# Shaping a minibinder for a Suppressor of fused-like protein

How can a small helical binder cover a hydrophobic patch while also satisfying the charges and exposed backbone around it? That is the problem posed by this site on a Suppressor of fused-like domain-containing protein from Bacteroidota.

Target sequence: MPSFDAKNYTEQLVHHYENYFGLTGTRLKWPKGPVDKLHPDFFILEFPPNQKQEMFCYCTVGMSVDYMDEPMEMIVYSPRSDLSLVELLTICTSYHRNKAPLNLHHTVNIGQPWLDFSRCDHGFISLPYLDGNDLCVFNFNDQVIPCYWFIPITKQERDYKIEQGAEALELLFEQHQLDYLNAGRESLIPYH

Starting binder, 64 residues: MSEEKFSEERYRGMLEDLIENIVEELKEEGKEEELEEFRETIESIEDLDDKFEYAKNYLKRLRR

Backbone model:
Amino acid sequence: MPSFDAKNYTEQLVHHYENYFGLTGTRLKWPKGPVDKLHPDFFILEFPPNQKQEMFCYCTVGMSVDYMDEPMEMIVYSPRSDLSLVELLTICTSYHRNKAPLNLHHTVNIGQPWLDFSRCDHGFISLPYLDGNDLCVFNFNDQVIPCYWFIPITKQERDYKIEQGAEALELLFEQHQLDYLNAGRESLIPYH
Amino acid sequence: MSEEKFSEERYRGMLEDLIENIVEELKEEGKEEELEEFRETIESIEDLDDKFEYAKNYLKRLRR
């Protein structure tokens, strides 16, 4: 069986993100929860606002290390430094690796709002529309590892996606010029 | 709220998604008795990790 070089994966993925953002990121780990069920080299890389992005960015490093069945990494933006996003991404990583695989266009019930006072209590796994392939496509050995956005959505938007499909939801977001990065936004689908 | 409780609440949300996927597949296949049986069994399991294992293995069997 081919061996997986986890340290090389980690170093190349960090380089991929740092090259894209033009900065050295800060390595963060969530100190509790499922951390002992993850690869020991897993962490979150935080980037502060910069010329490229005017928001904080949190990127998984090692969501797919030694796990190739549905490889992906996950990216979240925030208007502020927010350690709860480190926990969220760590839990999503554990879910993906240990419970059920996540993939493009999945919705995720995150069990609580994204932030205090947020109307968004679900997430949507999406192509990084504003960042493009320079961020989205990470090449490691002869494989492409996608780096997807995890976008705050409301339950009503999740239900709309379940009923009408991912393309319909994406069209709705495009038509309303959704602020993809703002967990505090209003729902595009009315409450019943 | 403790960090352990916070993590449990997020996992319970994710479990709800997995359960709903199974329910929808059973409905699409017209397997109403199996649907009722699944709902009863998953509800009777108290441990969260055991619920996840049951649901994960159930979905595997559905999809072969």
């Amino acid at each position: 069986m081919p061996s997986f070089d986890a340290k090389n994966y980690t170093e190349q993925l960090v380089h991929h993100y740092e090259n894209y953002f033009g900065l050295t990121g800060t390595r963060l780990k969530w100190p509790k929860g499922p951390v002992d069920k993850l690869h020991p080299d897993f962490f979150i890389l935080e980037f502060p606002p910069n010329q490229k992005q005017e928001m904080f960015c949190y990127c998984t490093v090692g969501m797919s290390v030694d796990y190739m069945d549905e490889p992906m990494e996950m990216i979240v933006y925030s208007p502020r430094s927010d350690l709860s996003l480190v926990e969220l991404l760590t839990i999503c990583t554990s879910y993906h690796r240990n419970k059920a695989p996540l993939n493009l266009h999945h919705t995720v019930n995150i069990g609580q709002p994204w932030l205090d006072f947020s109307r968004c209590d679900h997430g949507f796994i999406s192509l990084p529309y504003l960042d493009g392939n320079d961020l989205c496509v990470f090449n490691f050995n002869d494989q492409v590892i996608p780096c997807y956005w995890f976008i705050p959505i409301t339950k009503q938007e999740r239900d709309y996606k379940i009923e009408q499909g991912a393309e319909a939801l994406e069209l709705l977001f495009e038509q309303h010029q959704l602020d993809y990065l703002n967990a505090g936004r209003e729902s595009l689908i009315p409450y019943h | 709220m403790s960090e352990e409780k916070f993590s449990e609440e997020r996992y319970r949300g994710m479990l709800e998604d997995l359960i709903e996927n199974i329910v929808e597949e059973l409905k699409e296949e017209g397997k109403e008795e199996e649907l009722e049986e699944f709902r009863e069994t998953i509800e009777s399991i108290e441990d969260l990790d055991d619920k996840f294992e049951y649901a994960k293995n159930y979905l595997k069997r559905l999809r072969r």

All structures, and every verdict on whether a swap strengthens, weakens or preserves binding, come from computation rather than measurement. Each round alters the reference, meaning the best design so far.

## F6R/M14L/E16M/F52L

Binder F6 lies against target E87 and Q112, M14 against I91, C92, Y95 and V108, and F52 against Y95 and K99, while E16 hydrogen-bonds to N109. What happens when all four change?

The set is predicted to be deleterious and is dropped. No reliable bound arrangement emerges, so contacts cannot explain the loss.

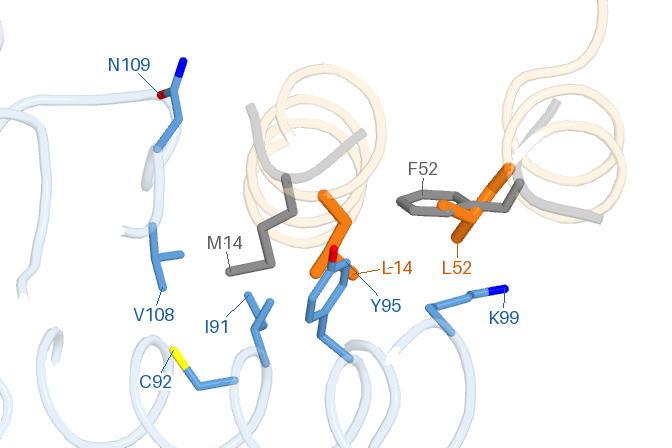
M14L and F52L overlaid on the reference pose near target I91, Y95 and K99, with old side chains gray, new ones orange and target residues blue. Throughout, dashed lines are the polar contacts of just the one model drawn; some don't hold up in repeat predictions, and the text doesn't count them.

## S2N/E3Q/E9A/E20Q

Binder S2 has no steady partner, but in helix 1, E3 touches target K32, E9 touches Q112 and E20 pairs with R158. Can the binder spare three acids?

Predicted binding is improved, and this becomes the reference. N2 and Q3 make no lasting contact, while A9 and Q20 only graze the target. Binder L18 gains target Y95, but two hydrogen bonds disappear elsewhere, leaving no clear explanation.

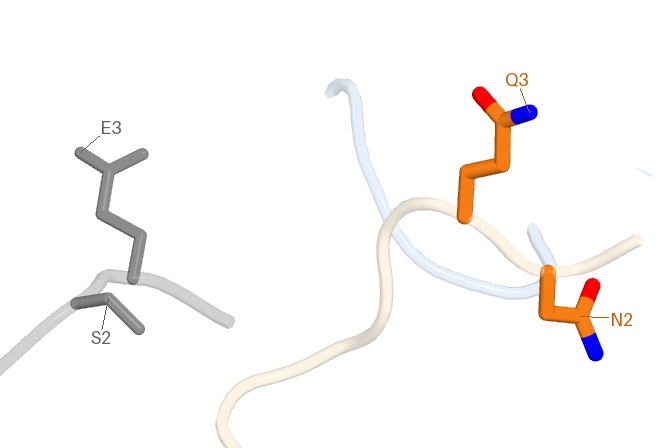
E3Q and S2N, with the old binder overlaid on the new pose and no target residue near enough to draw.

## R10H/G13T/L18M

Binder R10 forms a salt bridge with target E87, lies along L88 and I91, and hydrogen-bonds to the I110 backbone. G13 skims target N109 and G111, and L18 meets Y95. How does replacing them fare?

It is predicted to be severely damaging, and the variant cannot be placed with confidence. Histidine probably lacks the reach and charge of arginine, though the other swaps may share the blame.

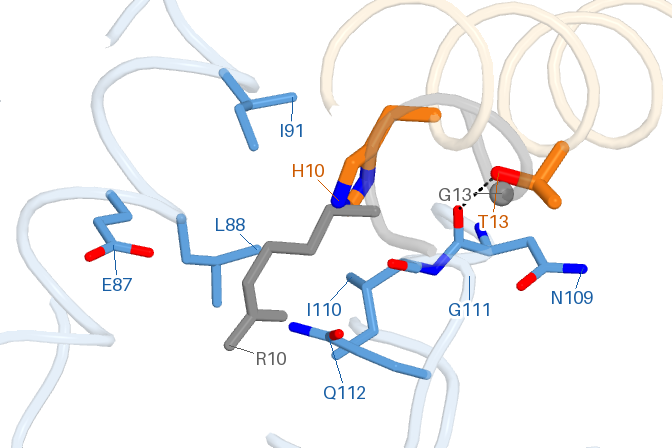
R10H and G13T beside target E87, L88, I91 and N109 through Q112.

## G13Y/D17L/E24Y

Binder D17 rests on target V108 and hydrogen-bonds to the N109 backbone. G13 sits by target N109 and G111, and E24 brushes I162. What do more hydrophobic side chains do here?

They come out far behind in the prediction, without a dependable pose. Crowding at position 13 and the loss of the D17 hydrogen bond are both plausible causes.

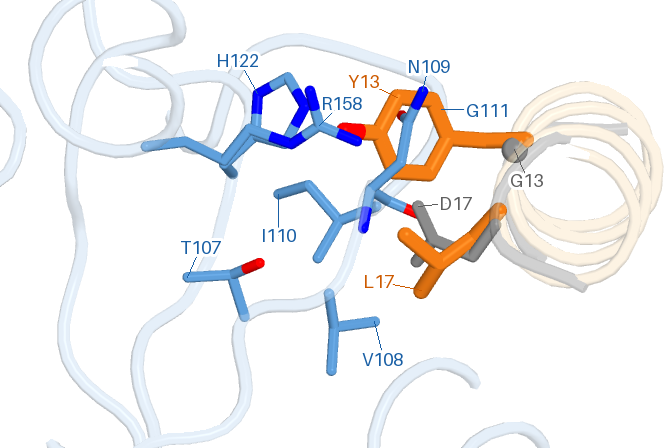
D17L and G13Y overlaid on the reference pose, near target T107 through G111.

## F6S

In the reference, binder F6 nestles among target W30, G33, P34, T90 and I91. What if serine replaces the ring?

The swap is predicted to be beneficial and is kept. S6 hydrogen-bonds to target E87 and Q112, while binder Y11 and M14 regain their bonds to S94 and N109. A polar residue here may let helix 1 seat better.

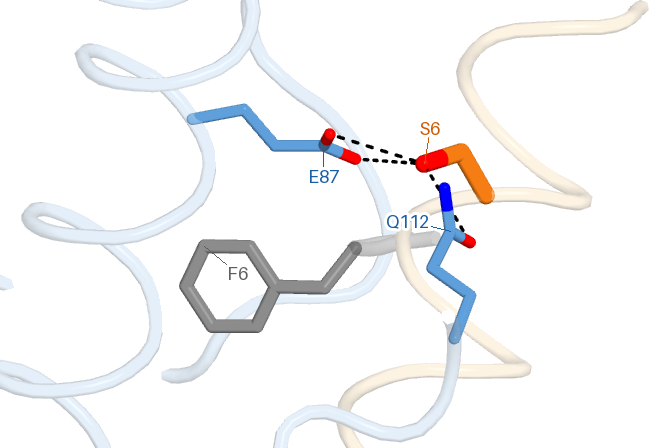
F6S near target E87 and Q112, with the old binder overlaid on the new pose.

## Y11W/Q20D

Binder Y11 touches target P34 and I91 and hydrogen-bonds to S94, while Q20 scarcely reaches R158. How do a larger ring and a short acid compare?

Together they are predicted to boost binding, and both are carried forward. W11 spreads over target P34, V35, I91, S94, Y95 and K99, and D20 forms a salt bridge with R158. Broader burial, charge pairing or both could account for the gain.

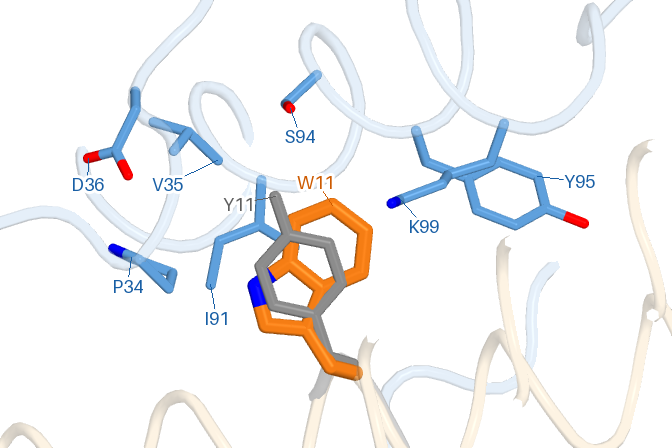
Y11W among target P34, V35, I91, S94, Y95 and K99.

## W11V/F52Y

Binder W11 covers that broad patch, sharing target Y95 and K99 with F52 of helix 3. What follows from shrinking one and adding a hydroxyl to the other?

Predicted binding is sharply reduced. Y52 keeps both partners, but V11 reaches only target P34, which points to lost tryptophan packing as the likelier cause.

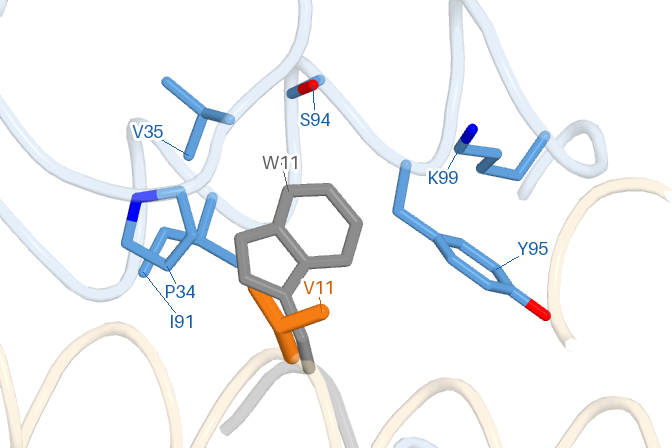
W11V facing target P34, I91, Y95 and K99.

## A9E/W11Y/F52Y/K56R

Binder A9 grazes target G111 and Q112, W11 and F52 share Y95 and K99, and K56 touches K99 and bonds to the N98 backbone. How does a set that keeps both rings aromatic perform?

It is predicted to be strongly deleterious. Y11 hydrogen-bonds to target S94 and R56 to the K99 backbone, but E9 and Y52 lack steady contacts. The binder shifts and its S6 and S7 release target E87, which may contribute.

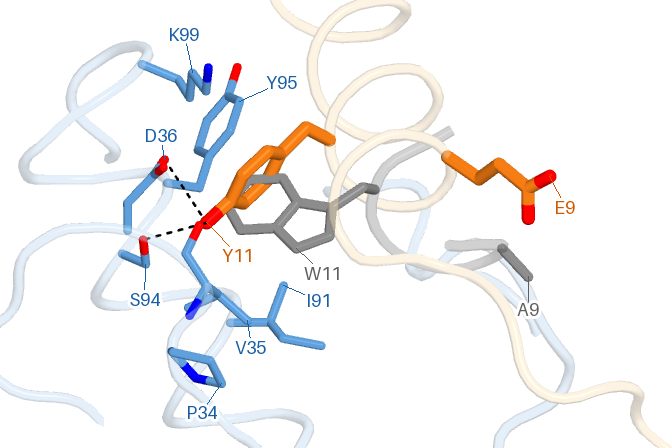
W11Y and A9E, with target P34, I91, S94, Y95 and K99.

## S6Q

Binder S6 hydrogen-bonds to target E87 and Q112. Does a longer polar side chain make a difference?

The swap is predicted to be neutral, so serine stays. Q6 leans on target Q112 without either bond, suggesting that those bonds are dispensable.

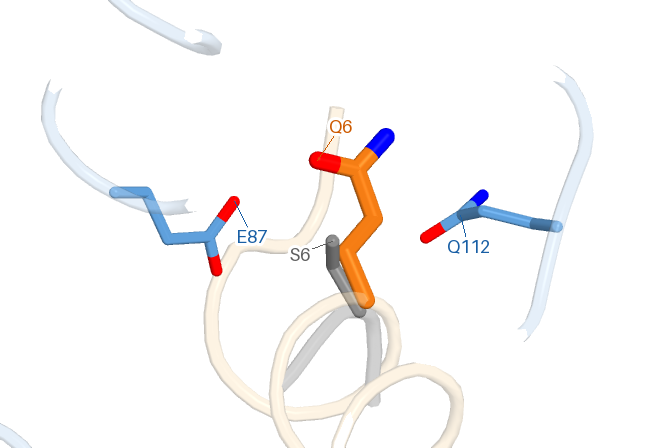
S6Q beside target E87 and Q112.

## M14L/D17T/D49E

Binder M14 sits among target I91, C92, Y95 and V108, D17 contacts V108 and N109, and D49 has no steady partner. What comes of changing these together?

The combination is predicted to be advantageous and becomes the reference. L14 retains every partner but C92, and T17 preserves the bond to the target N109 backbone. E49 pairs with target K99, despite nearing the like-charged D36. Its extra reach may help, but no swap is tested alone.

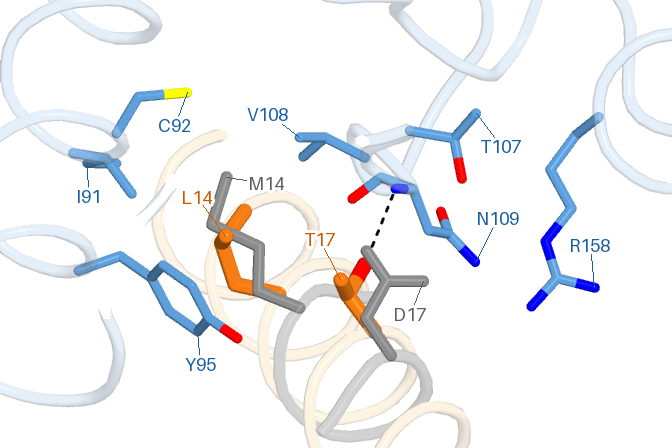
M14L and D17T near target I91, C92, Y95, V108 and N109.

## A9K/F52L/E53N

Binder F52 presses on target Y95 and K99, while A9 skims I110 through Q112 and E53 skims K99. What is the effect of this trio?

It is predicted to diminish binding. K9 remains peripheral, and N53 gains a hydrogen bond to target K99, but L52 loses Y95. The missing aromatic contact may outweigh the new bond.

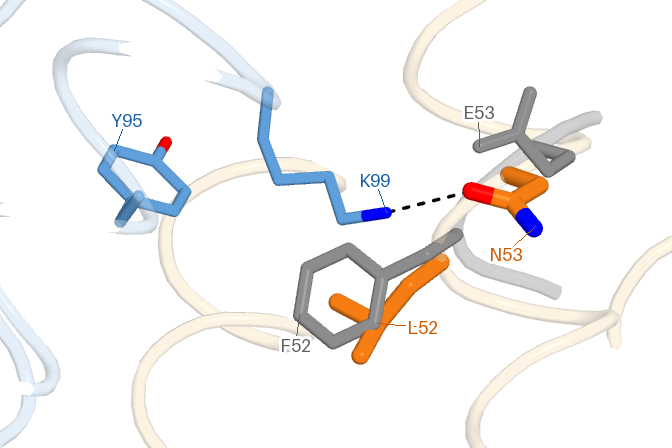
F52L and E53N beside target Y95 and K99.

## G13N

Binder G13 makes only glancing contact with target N109 and G111. What does adding a side chain do?

Predicted binding is greatly reduced, and no trustworthy pose remains. Glycine probably lets the helix approach the target loop closely, which also fits the losses in rounds containing threonine or tyrosine here.

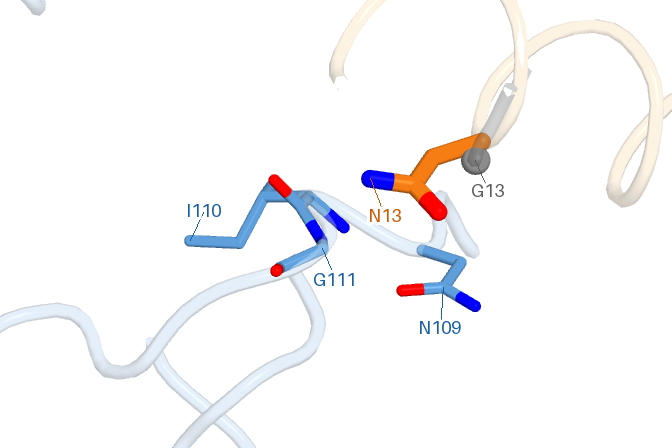
G13N next to target N109, I110 and G111.

## Q3L/E53N

Binder Q3 brushes target W30 and E87, and E53 brushes K99. Do swaps at these edges matter?

They are predicted to be tolerated, with no clear gain, and the reference stands. L3 settles against target W30, while N53 hardly meets K99. Both sites seem to contribute little.

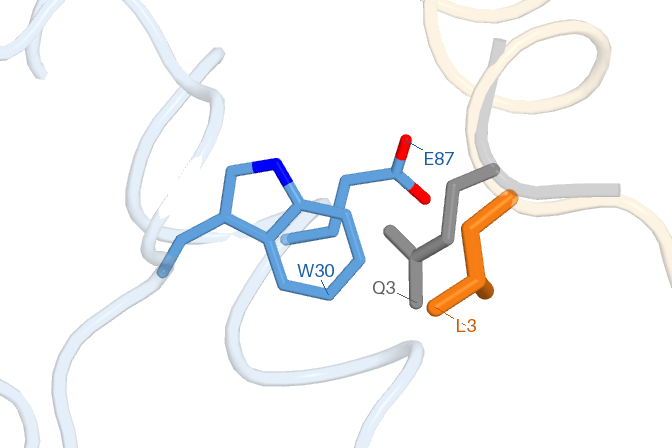
Q3L near target W30 and E87.

## S7Q/L14M/E16D/F52I

Binder S7 contacts target W30 and E87, L14 covers I91, Y95 and V108, E16 grazes N109, and F52 meets Y95 and K99. Where does this set land?

It comes out far behind in the prediction. D16 gains bonds to target N109 and R158, but Q7 disengages, M14 lacks the backbone bond to N109 and I52 loses Y95. Binder R10 and W11 also shed contacts, so the new polar links apparently cannot offset a loosened core.

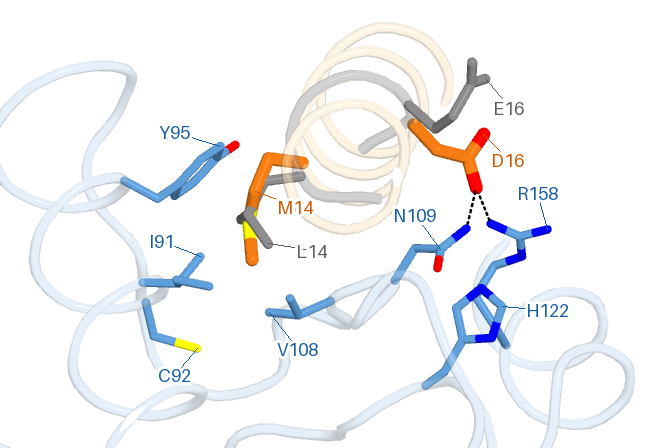
L14M and E16D with target I91, Y95, V108, N109 and R158.

## R10M/E16P/E49D

Binder R10 links target E87 to the I110 backbone, E16 lies lightly on N109, and E49 pairs with K99. What happens when these three are exchanged?

The result is predicted to be highly damaging, with no credible placement on the target. Methionine cannot make arginine's polar bonds, proline may distort helix 1, and aspartate may fall short of K99. Their effects cannot be separated.

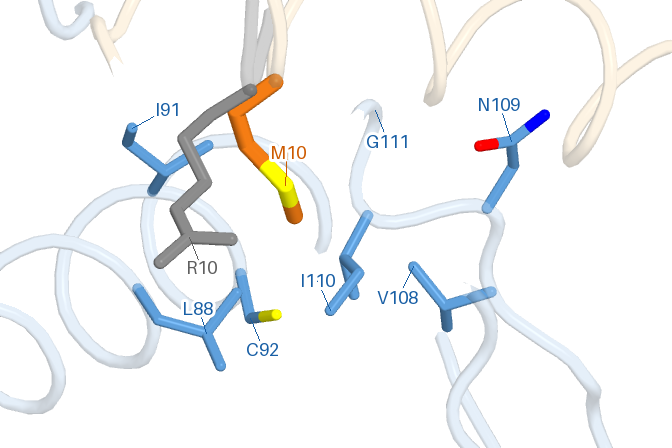
R10M near target L88, I91, V108 and I110.

## The resulting design

The best design carries S2N/E3Q/F6S/E9A/Y11W/M14L/D17T/E20D/D49E. It comes out far ahead of the start in the prediction, with a confidently modelled interface.

Final sequence: MNQEKSSEARWRGLLETLIDNIVEELKEEGKEEELEEFRETIESIEDLEDKFEYAKNYLKRLRR

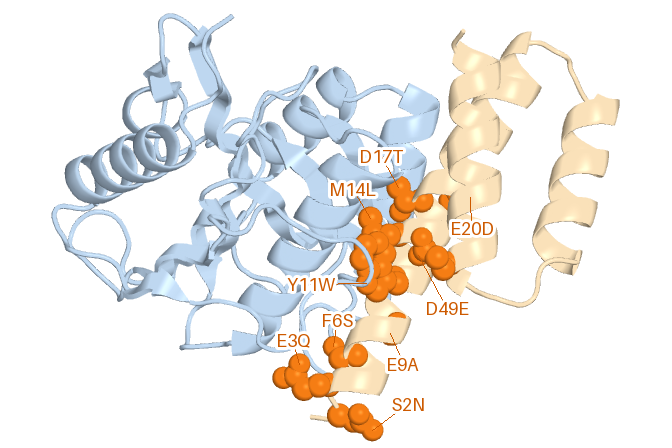
The final complex, with the target pale blue, the binder pale orange and side chains that differ from the start as orange spheres.

## What does this target want from a binder?

The predictions favor a helix with arginine at 10 to bridge target E87 and the I110 backbone, tryptophan at 11 and leucine at 14 over I91 and Y95, and glycine at 13. Around that core, they favor serine or glutamine at 6, a residue at 17 that hydrogen-bonds to the target N109 backbone, and acids at 20 and 49 facing R158 and K99. Phenylalanine at 52 also appears preferred, although it is never replaced alone.

They disfavor adding a side chain at 13 and, less severely, keeping phenylalanine at 6. Grouped swaps also warn against shrinking W11 or removing R10.